# Nanobody design against ribosomal protein uL24

The target is large ribosomal subunit protein uL24 from unclassified Elusimicrobiota.

Target sequence, possibly one domain of the protein: MLRLKKKDMVMVMAGKDKGKKGEIKEMHPETGKVVVMGVNIVSKHKRTTKEKPGGIHKLEAPIHISNVQLICPKCAKPVKIKVIPAPSGDKMRACRKCGEVIL

Starting nanobody, numbered sequentially along the chain: QVQLVESGGGLVQAGGSLRLSCAASGYTFRILIRGWYRQAPGKERELVAGIIDSVDKTYYADSVKGRFTISRDNAKNTVYLQMNSLKPEDTAVYYCAALPLANMDNFYWGQGTQVTVSS

Predicted structure:
Amino acid sequence: MLRLKKKDMVMVMAGKDKGKKGEIKEMHPETGKVVVMGVNIVSKHKRTTKEKPGGIHKLEAPIHISNVQLICPKCAKPVKIKVIPAPSGDKMRACRKCGEVIL
Amino acid sequence: QVQLVESGGGLVQAGGSLRLSCAASGYTFRILIRGWYRQAPGKERELVAGIIDSVDKTYYADSVKGRFTISRDNAKNTVYLQMNSLKPEDTAVYYCAALPLANMDNFYWGQGTQVTVSS
Repeated sequence: MLRLKKKDMVMVMAGKDKGKKGEIKEMHPETGKVVVMGVNIVSKHKRTTKEKPGGIHKLEAPIHISNVQLICPKCAKPVKIKVIPAPSGDKMRACRKCGEVIL
Repeated sequence: QVQLVESGGGLVQAGGSLRLSCAASGYTFRILIRGWYRQAPGKERELVAGIIDSVDKTYYADSVKGRFTISRDNAKNTVYLQMNSLKPEDTAVYYCAALPLANMDNFYWGQGTQVTVSS
């Protein structure tokens, strides 16, 4: 089970974007990377197509999951998580600090 | 030490009701998940109902939905199972379970209470 999911709020813990908060847009599990709203903005040249004009486009580039940490909705702070069993036996994520289940 | 003590079991006619209680006693940890499981002779232990304390989310086995209700009283460290419209198929030993914050790896279990539903 991945410890981070799409739509999780995370904080960037290192690098040029340290301290920024954002929602995860995309998970790239095979490379261990995520795309976070407003984080790691890069400029990319794109060719003009029939559907879209070309030019310089800005977009969020992937960052490694080791550089972000989940923000617990109850603590409102970056926290470590623990994977715990649901009553059904399915796996769930819980804040290690307060025990809040993160769905 | 956390001890879980079930009560409220017994013999009841089909269509009847029982209310099970599970009190946590001793040194109490903050409890993240509480639940009721049951085991009939020759069968595996199965989930009946569960509750995630922090978000007040409940789970029910399909076989008991609409008939059973899990609830809790955190001031008394007690979880309840209201069992209505009981059927002979509900006959089993009912176990209380709890997952504490202090040890998130394994559920703690009570010793069980017998529920017998006669035709």

All structures here are computed, and every effect on binding is a judgement drawn from the rating of a predicted interface, not a measurement.

## CDR3 and CDR2 along the target's backbone

Step 1 makes the CDR3 change p.Phe107Tyr, and the modelled interface improves. The binder's Phe107 rests against target Pro85. Tyrosine keeps that contact and adds a hydrogen bond to the proline's backbone. Since the two side chains differ only by a hydroxyl, the likely benefit is a polar anchor gained without giving up the ring. Tyr107 is carried forward.

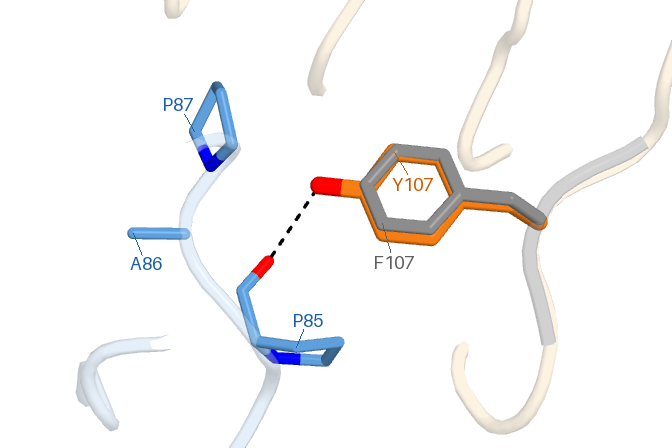
The change p.Phe107Tyr, with the old side chain in gray, the new one in orange, and target Pro85, Ala86 and Pro87 in blue. Each close-up shows one of several predicted models, with close polar atoms joined by dashes; the text counts only contacts that most of the models share.

Step 2, p.Leu99Gln/p.Tyr107Ile, ranks far worse than the running best and is dropped. Beforehand, the binder's Leu99 lies against target Ile84, next to where Tyr107 meets target Pro85. The variant cannot be placed reliably on the target, so its contacts are unknown. Making a hydrophobic contact polar and removing the tyrosine could each be costly, but their shares cannot be separated.

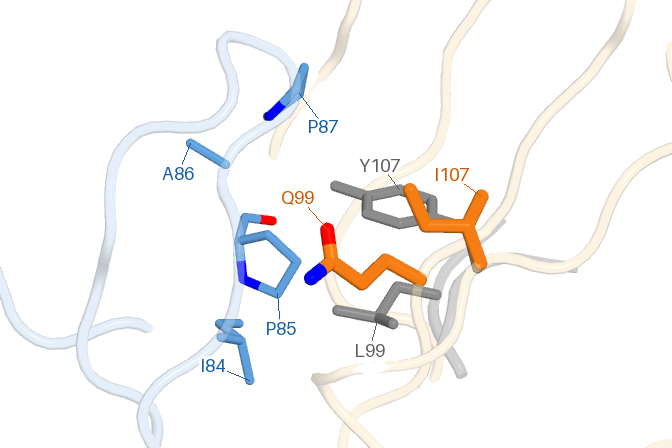
The p.Leu99Gln/p.Tyr107Ile variant laid onto the earlier design's pose, beside target Ile84 to Pro87.

In step 3, p.Val55Pro in CDR2 ranks better. Valine only grazes target Glu100 and Val101, whereas proline settles against target Val101 and Leu103. The binder's neighbouring Ser54 trades its earlier hydrogen bond to Val101 for one between the two backbones, while some packing by binder Ser54 and Tyr59 is lost. Proline may both cover the hydrophobic patch and hold the loop in a shape suited to backbone pairing. Pro55 joins the running best.

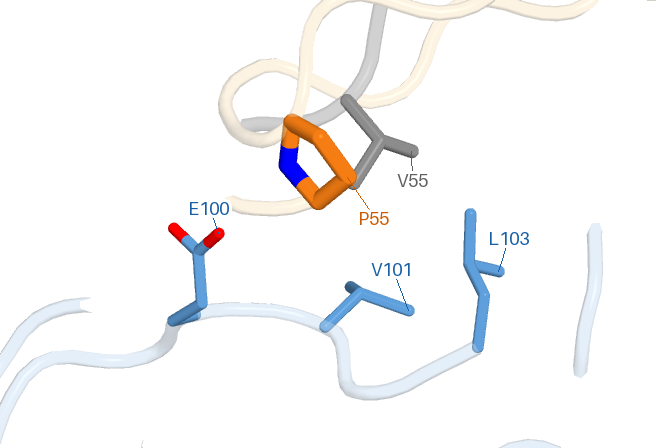
The change p.Val55Pro, with target Glu100, Val101 and Leu103.

With p.Ser54Pro/p.Tyr107Trp in step 4, the modelled interface deteriorates sharply, and neither change is kept. In the running best, binder Ser54 hydrogen-bonds to target Glu100 and pairs with the backbone of target Val101. No trustworthy pose emerges for the variant. Proline lacks a backbone NH and could disrupt that pairing, while tryptophan is bulkier than tyrosine and has no hydroxyl to offer target Pro85. Either could be responsible.

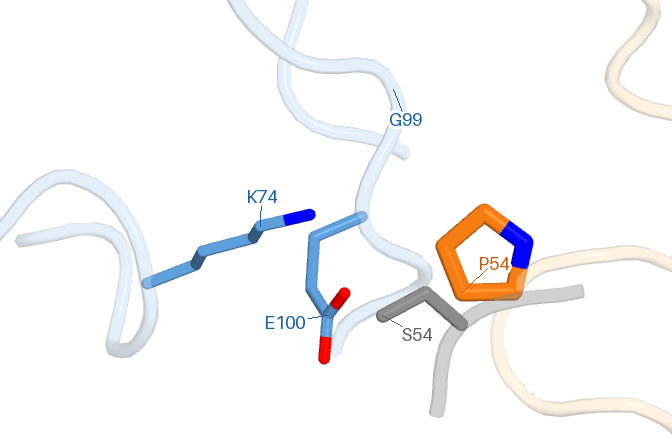
The change p.Ser54Pro, with target Lys74, Gly99 and Glu100.

## CDR1 and CDR3 at the target's strands and loops

Step 5 introduces p.Ile33Trp/p.Met104Trp, which is expected to hurt greatly. In CDR1, Ile33 touches target Pro87; tryptophan also reaches target Ala86 and Met92 and bonds to the Pro85 backbone. In CDR3, Trp104 keeps methionine's contacts with target Lys82, Ile84 and Arg96 and adds Ala94. However, binder Tyr107 loses its hydrogen bond to Pro85. The large rings may gain contacts by disturbing a better arrangement, and both are discarded.

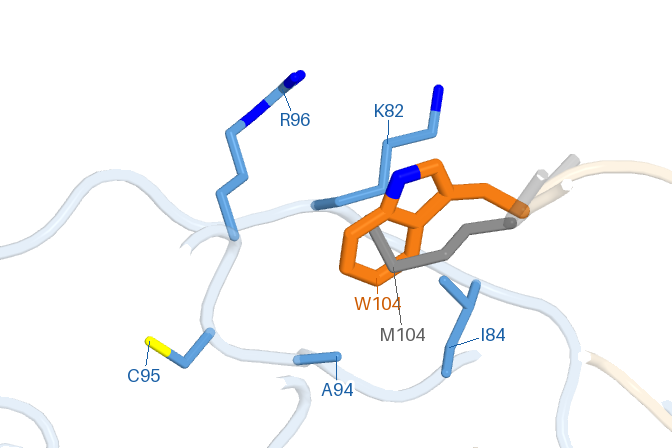
The change p.Met104Trp, with target Lys82, Ile84, Ala94 and Arg96.

Step 6, p.Leu101Phe/p.Asp105Ser in CDR3, ranks better. Leu101 touches only target Cys98, while phenylalanine spreads across the target loop from Arg96 to Gly99. At binder position 105, a salt bridge to target Lys82 becomes a hydrogen bond, and binder Leu99 gains contact with target Pro85. The flat ring's wider coverage is a plausible source of the gain, though the serine may contribute too. Both changes enter the running best.

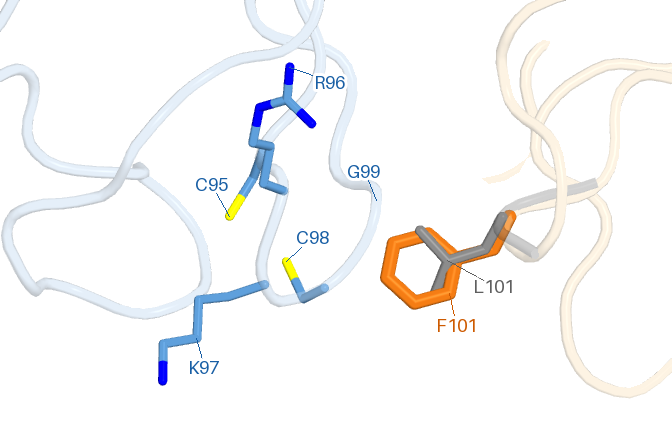
The change p.Leu101Phe, with target Arg96, Lys97, Cys98 and Gly99.

After p.Leu99Ile in step 7, the modelled interface deteriorates. Leucine spans target Ile84 and Pro85, but isoleucine reaches only Pro85. Binder Met104 also leaves Ile84, and new contacts elsewhere, including binder Ile33 with Ile84, do not compensate. Leucine and isoleucine are equal in size, so the loss probably reflects shape, with isoleucine branching closer to the backbone. Leu99 stays.

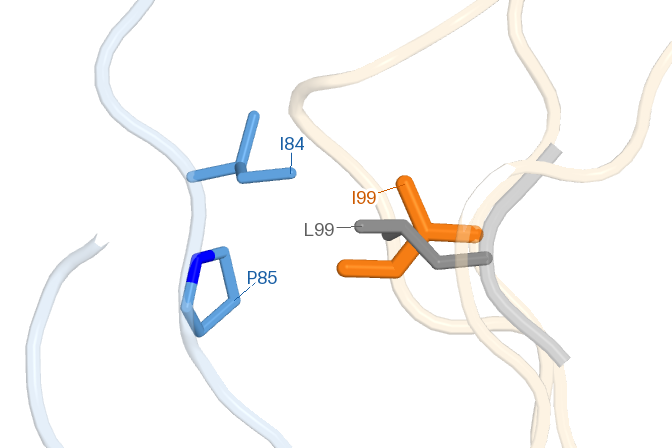
The change p.Leu99Ile, with target Ile84 and Pro85.

Step 8 tries p.Ile33Phe, and the design ranks far worse. Either side chain touches target Pro87, but the surroundings suffer: binder Tyr37 and Tyr107 lose their hydrogen bonds to the target backbone at Pro87 and Ala86, respectively, and binder Leu99 parts from Pro85. An aromatic ring seems too bulky for this spot, a reading that also fits the tryptophan in step 5. The running best keeps Ile33.

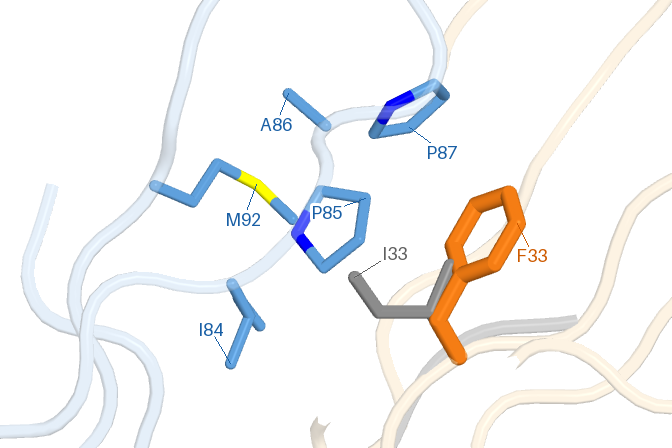
The change p.Ile33Phe, with target Ile84 to Pro87 and Met92.

## The central contacts and their surroundings

In step 9, p.Arg34Met/p.Ile52Val leaves the ranking about level and is not adopted. Position 34 in CDR1 has no lasting contact with the target as either residue. In CDR2, Ile52 touches target Met92 and Val101, and the shorter valine keeps only Val101. Binder Tyr107 loses its bond to target Ala86, but binder Lys57 and Tyr59 gain contacts with target Leu103 and Pro87, which may offset the losses.

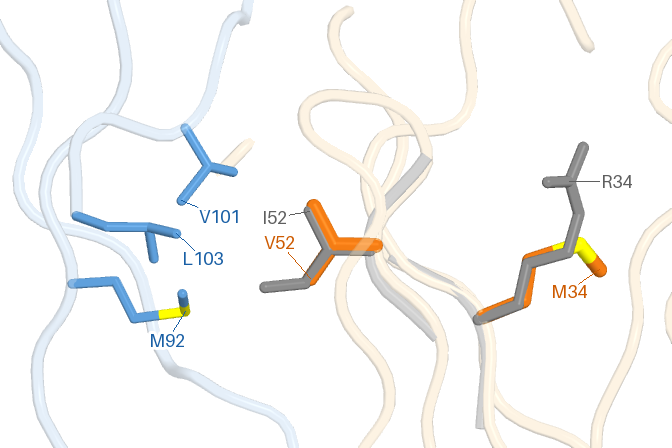
The changes p.Arg34Met/p.Ile52Val, with target Met92, Val101 and Leu103.

The change in step 10, p.Tyr107Leu, is expected to hurt. Leucine still lies against target Pro85, but its side chain cannot make tyrosine's hydrogen bonds to the backbone of Pro85 and Ala86. The binder's framework Tyr37 also loses its bond to target Pro87, and extra packing by binder Tyr59 does not make up the difference. As in step 1, hydrophobic contact alone appears to be second best here, and Tyr107 is retained.

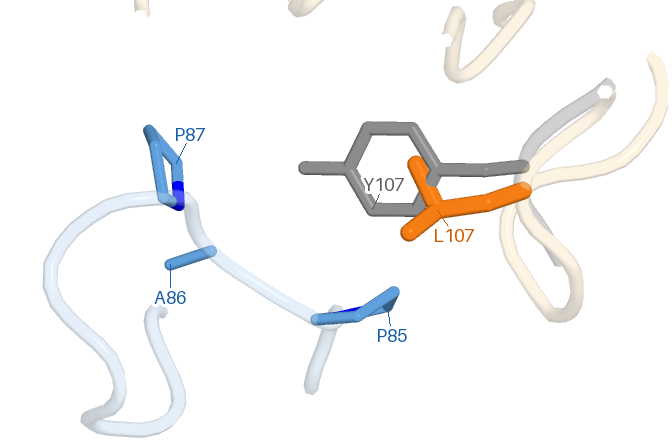
The change p.Tyr107Leu, with target Pro85, Ala86 and Pro87.

Step 11 applies p.Phe101Leu/p.Met104Phe, and the modelled interface deteriorates badly. Leu101 gives up the broad contact with target Arg96 to Gly99 and merely brushes Gly99. Phe104 touches target Lys82 and Ile84 as methionine does, but binder Ser105 loses its hydrogen bond to Lys82. Uncovering the target loop is a likely cost, although the ring at 104 may add to it. The pair is set aside.

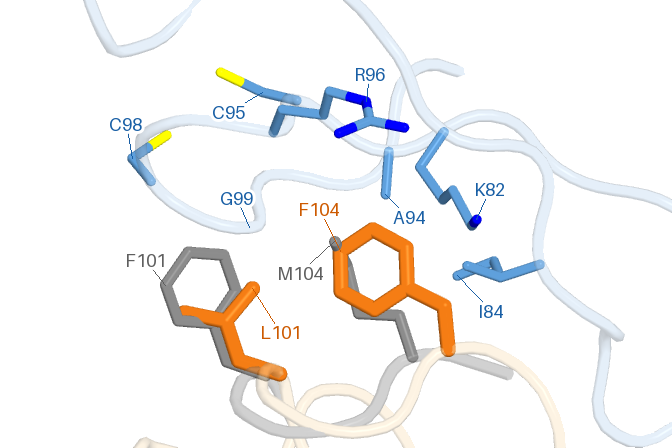
The changes p.Phe101Leu/p.Met104Phe, with target Lys82, Ile84, Arg96, Cys98 and Gly99.

Step 12, p.Asp53Val in CDR2, ranks about the same as the running best. Neither side chain engages the target steadily, which probably explains why losing a charge matters so little. Binder Arg30 no longer sits close to the similarly charged target Lys74, but this brings no evident benefit. The change is not carried forward.

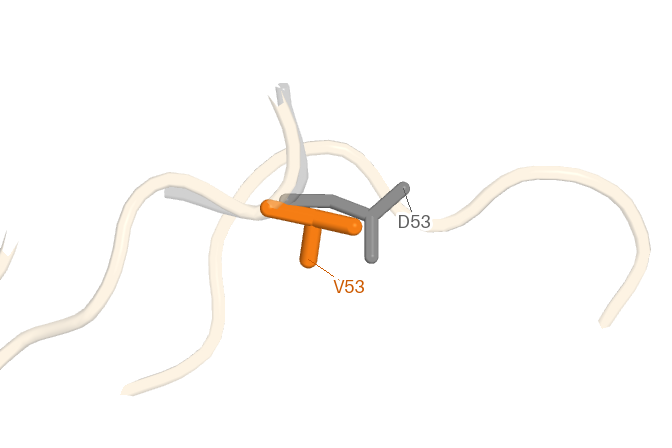
The change p.Asp53Val, with no target residue near enough to be drawn.

In step 13, p.Phe101Leu/p.Met104Leu ranks far worse and is dropped. Leu101 again only skims target Gly99. Leu104 maintains contact with target Lys82 and Ile84, while binder Tyr107 loses its bond to target Ala86. Steps 11 and 13 share the removal of Phe101, which suggests that the ring matters, but both also remove Met104, so neither isolates the cause.

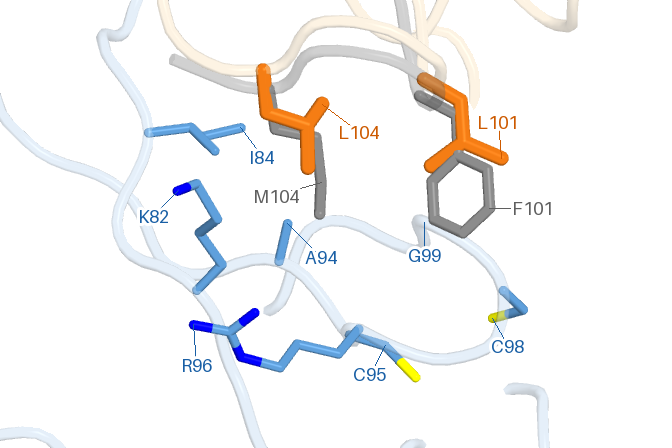
The changes p.Phe101Leu/p.Met104Leu, with target Lys82, Ile84, Arg96, Cys98 and Gly99.

Step 14 makes p.Arg34Met alone, and the modelled interface is essentially unchanged. Neither arginine nor methionine holds a contact with the target, and the only addition is binder Tyr59 against target Pro87. Read with step 9, this suggests that the valine at binder position 52 is also roughly neutral. Arg34 remains in the running best.

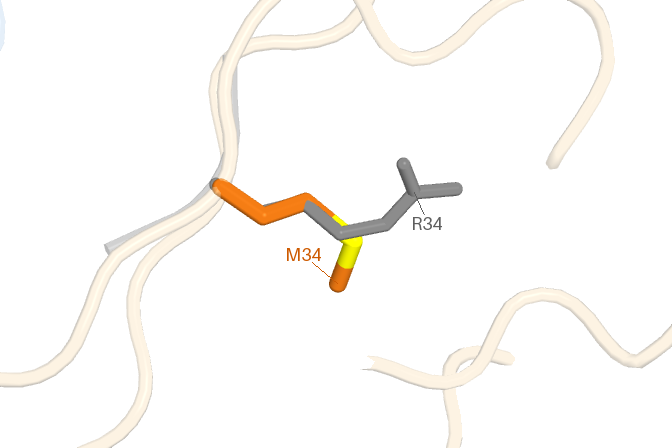
The change p.Arg34Met, with no target residue close enough to appear.

## CDR2 and the target's C-terminal stretch

With p.Arg30Tyr/p.Pro55Ile in step 15, the design ranks worse. In CDR1, Arg30 hydrogen-bonds to the backbone of target Cys98 despite the nearby positive charge of Lys74; tyrosine makes no stable contact. Ile55 covers target Val101 and Leu103 as proline does, yet binder Ser54 loses its backbone pairing with Val101. That pairing is also absent with the original valine at 55, supporting a loop-shaping role for proline. Either change could explain the decline, and neither is kept.

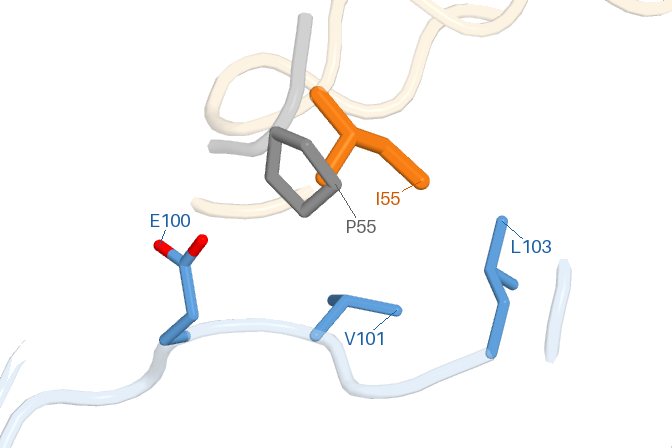
The change p.Pro55Ile, with target Glu100, Val101 and Leu103.

Step 16 brings p.Lys57Gly in CDR2, which is expected to hurt. Lysine makes only glancing contact with target Leu103, and glycine has no steady contact. Elsewhere, binder Tyr107 loses its bond to target Ala86. The local contacts do not readily explain the result, though glycine's flexibility could loosen CDR2. Lys57 stays.

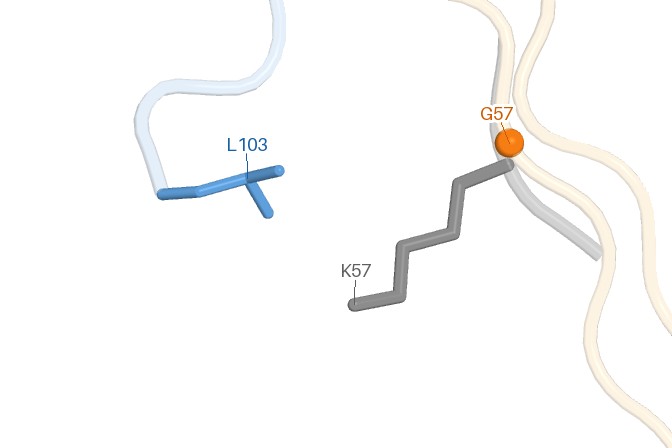
The change p.Lys57Gly, with target Leu103.

In step 17, p.Ser54Tyr/p.Leu99Met makes the modelled interface deteriorate. Tyr54 preserves the backbone pairing with target Val101 but leans on target Glu100 instead of hydrogen-bonding to it. Met99 touches target Ile84 and Pro85 as leucine does, while binder Met104 loses Ile84 and binder Ser105 loses its bond to target Lys82. These losses in both loops may outweigh the new packing by binder Tyr59, and the pair is discarded.

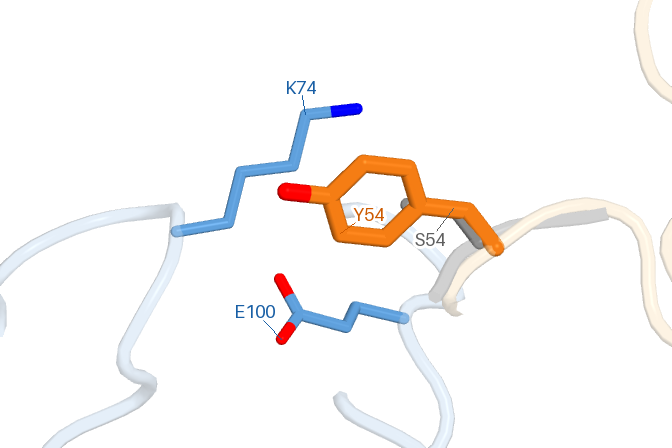
The change p.Ser54Tyr, with target Lys74 and Glu100.

Step 18, p.Ser54Asp/p.Met104Leu, ranks far worse and is not adopted. Asp54 keeps the backbone pairing and forms a salt bridge with target Lys74, but it puts a negative charge beside target Glu100, where serine offers a hydrogen bond. Leu104 still touches target Lys82 and Ile84, yet binder Leu99, Ser105 and Tyr107 lose their respective links to target Pro85, Lys82 and Ala86. Charge repulsion, a disturbed CDR3 or both could account for the drop.

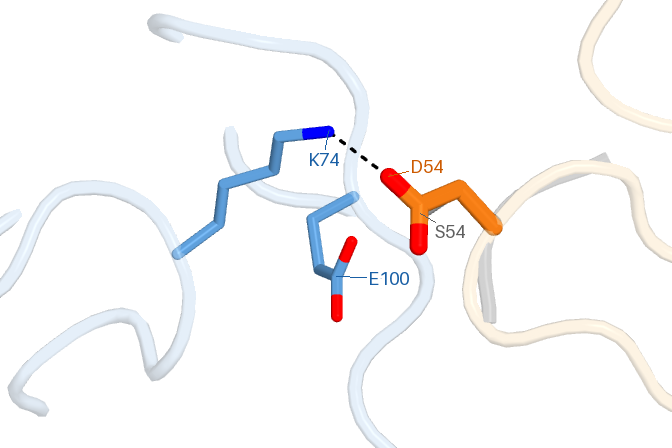
The change p.Ser54Asp, with target Lys74 and Glu100.

Step 19 tries p.Ser54Arg/p.Leu99Ile, a pair expected to hurt greatly. Arginine mirrors the aspartate, forming a salt bridge with target Glu100 while approaching the like charge of target Lys74. Ile99 again misses target Ile84, and binder Tyr107 loses its bond to target Ala86. The decline is larger than with p.Leu99Ile alone, so arginine probably adds a cost of its own. The running best is unchanged.

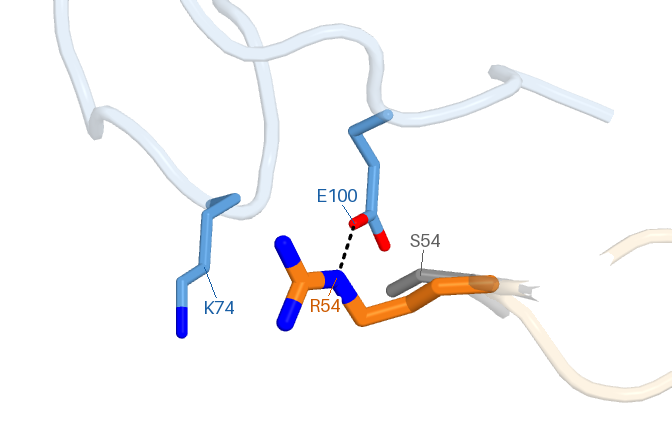
The change p.Ser54Arg, with target Lys74 and Glu100.

## The interface as a whole

The overall best is the design from step 6, carrying p.Val55Pro/p.Leu101Phe/p.Asp105Ser/p.Phe107Tyr. It ranks far better than the starting nanobody, and its interface is predicted with moderate confidence.

Final sequence: QVQLVESGGGLVQAGGSLRLSCAASGYTFRILIRGWYRQAPGKERELVAGIIDSPDKTYYADSVKGRFTISRDNAKNTVYLQMNSLKPEDTAVYYCAALPFANMSNYYWGQGTQVTVSS

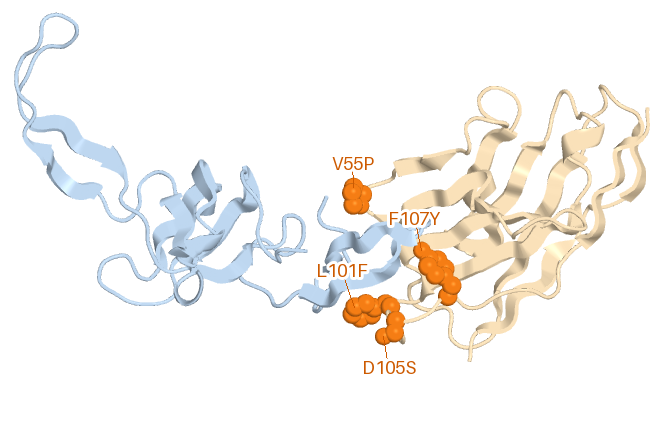
The whole final complex, with the target in pale blue, the binder in pale orange and the side chains that differ from the start as orange spheres.

Along the target's Lys82 to Pro87 stretch, the predictions favor closely fitted hydrophobic side chains combined with hydrogen bonds to the backbone. Single changes support tyrosine at binder position 107, leucine over isoleucine at 99, and isoleucine over an aromatic ring at 33. The binder's framework Tyr37 and Leu47 also meet target Pro87, though neither is varied.

In the rest of CDR3, the favored combination is Phe101 across the target's Arg96 to Gly99 loop, flexible Met104 against target Lys82 and Ile84, and polar Ser105 beside Lys82. In CDR2, it is Pro55 over target Val101 and Leu103, with a small, neutral Ser54 near the oppositely charged target Lys74 and Glu100, where either charge would meet its like. The evidence for binder positions 54, 101, 104 and 105 comes only from paired changes and is less certain.

The predictions argue against extra bulk at binder position 33, loss of the hydroxyl at 107, glycine at 57 and, more tentatively, a charged or large residue at 54 or replacement of Phe101 or Met104. Binder positions 34, 52 and 53 tolerate the changes tried but gain nothing from them. An added contact or salt bridge is not enough to expect improvement, especially when it comes at the expense of existing hydrogen bonds to the target's backbone.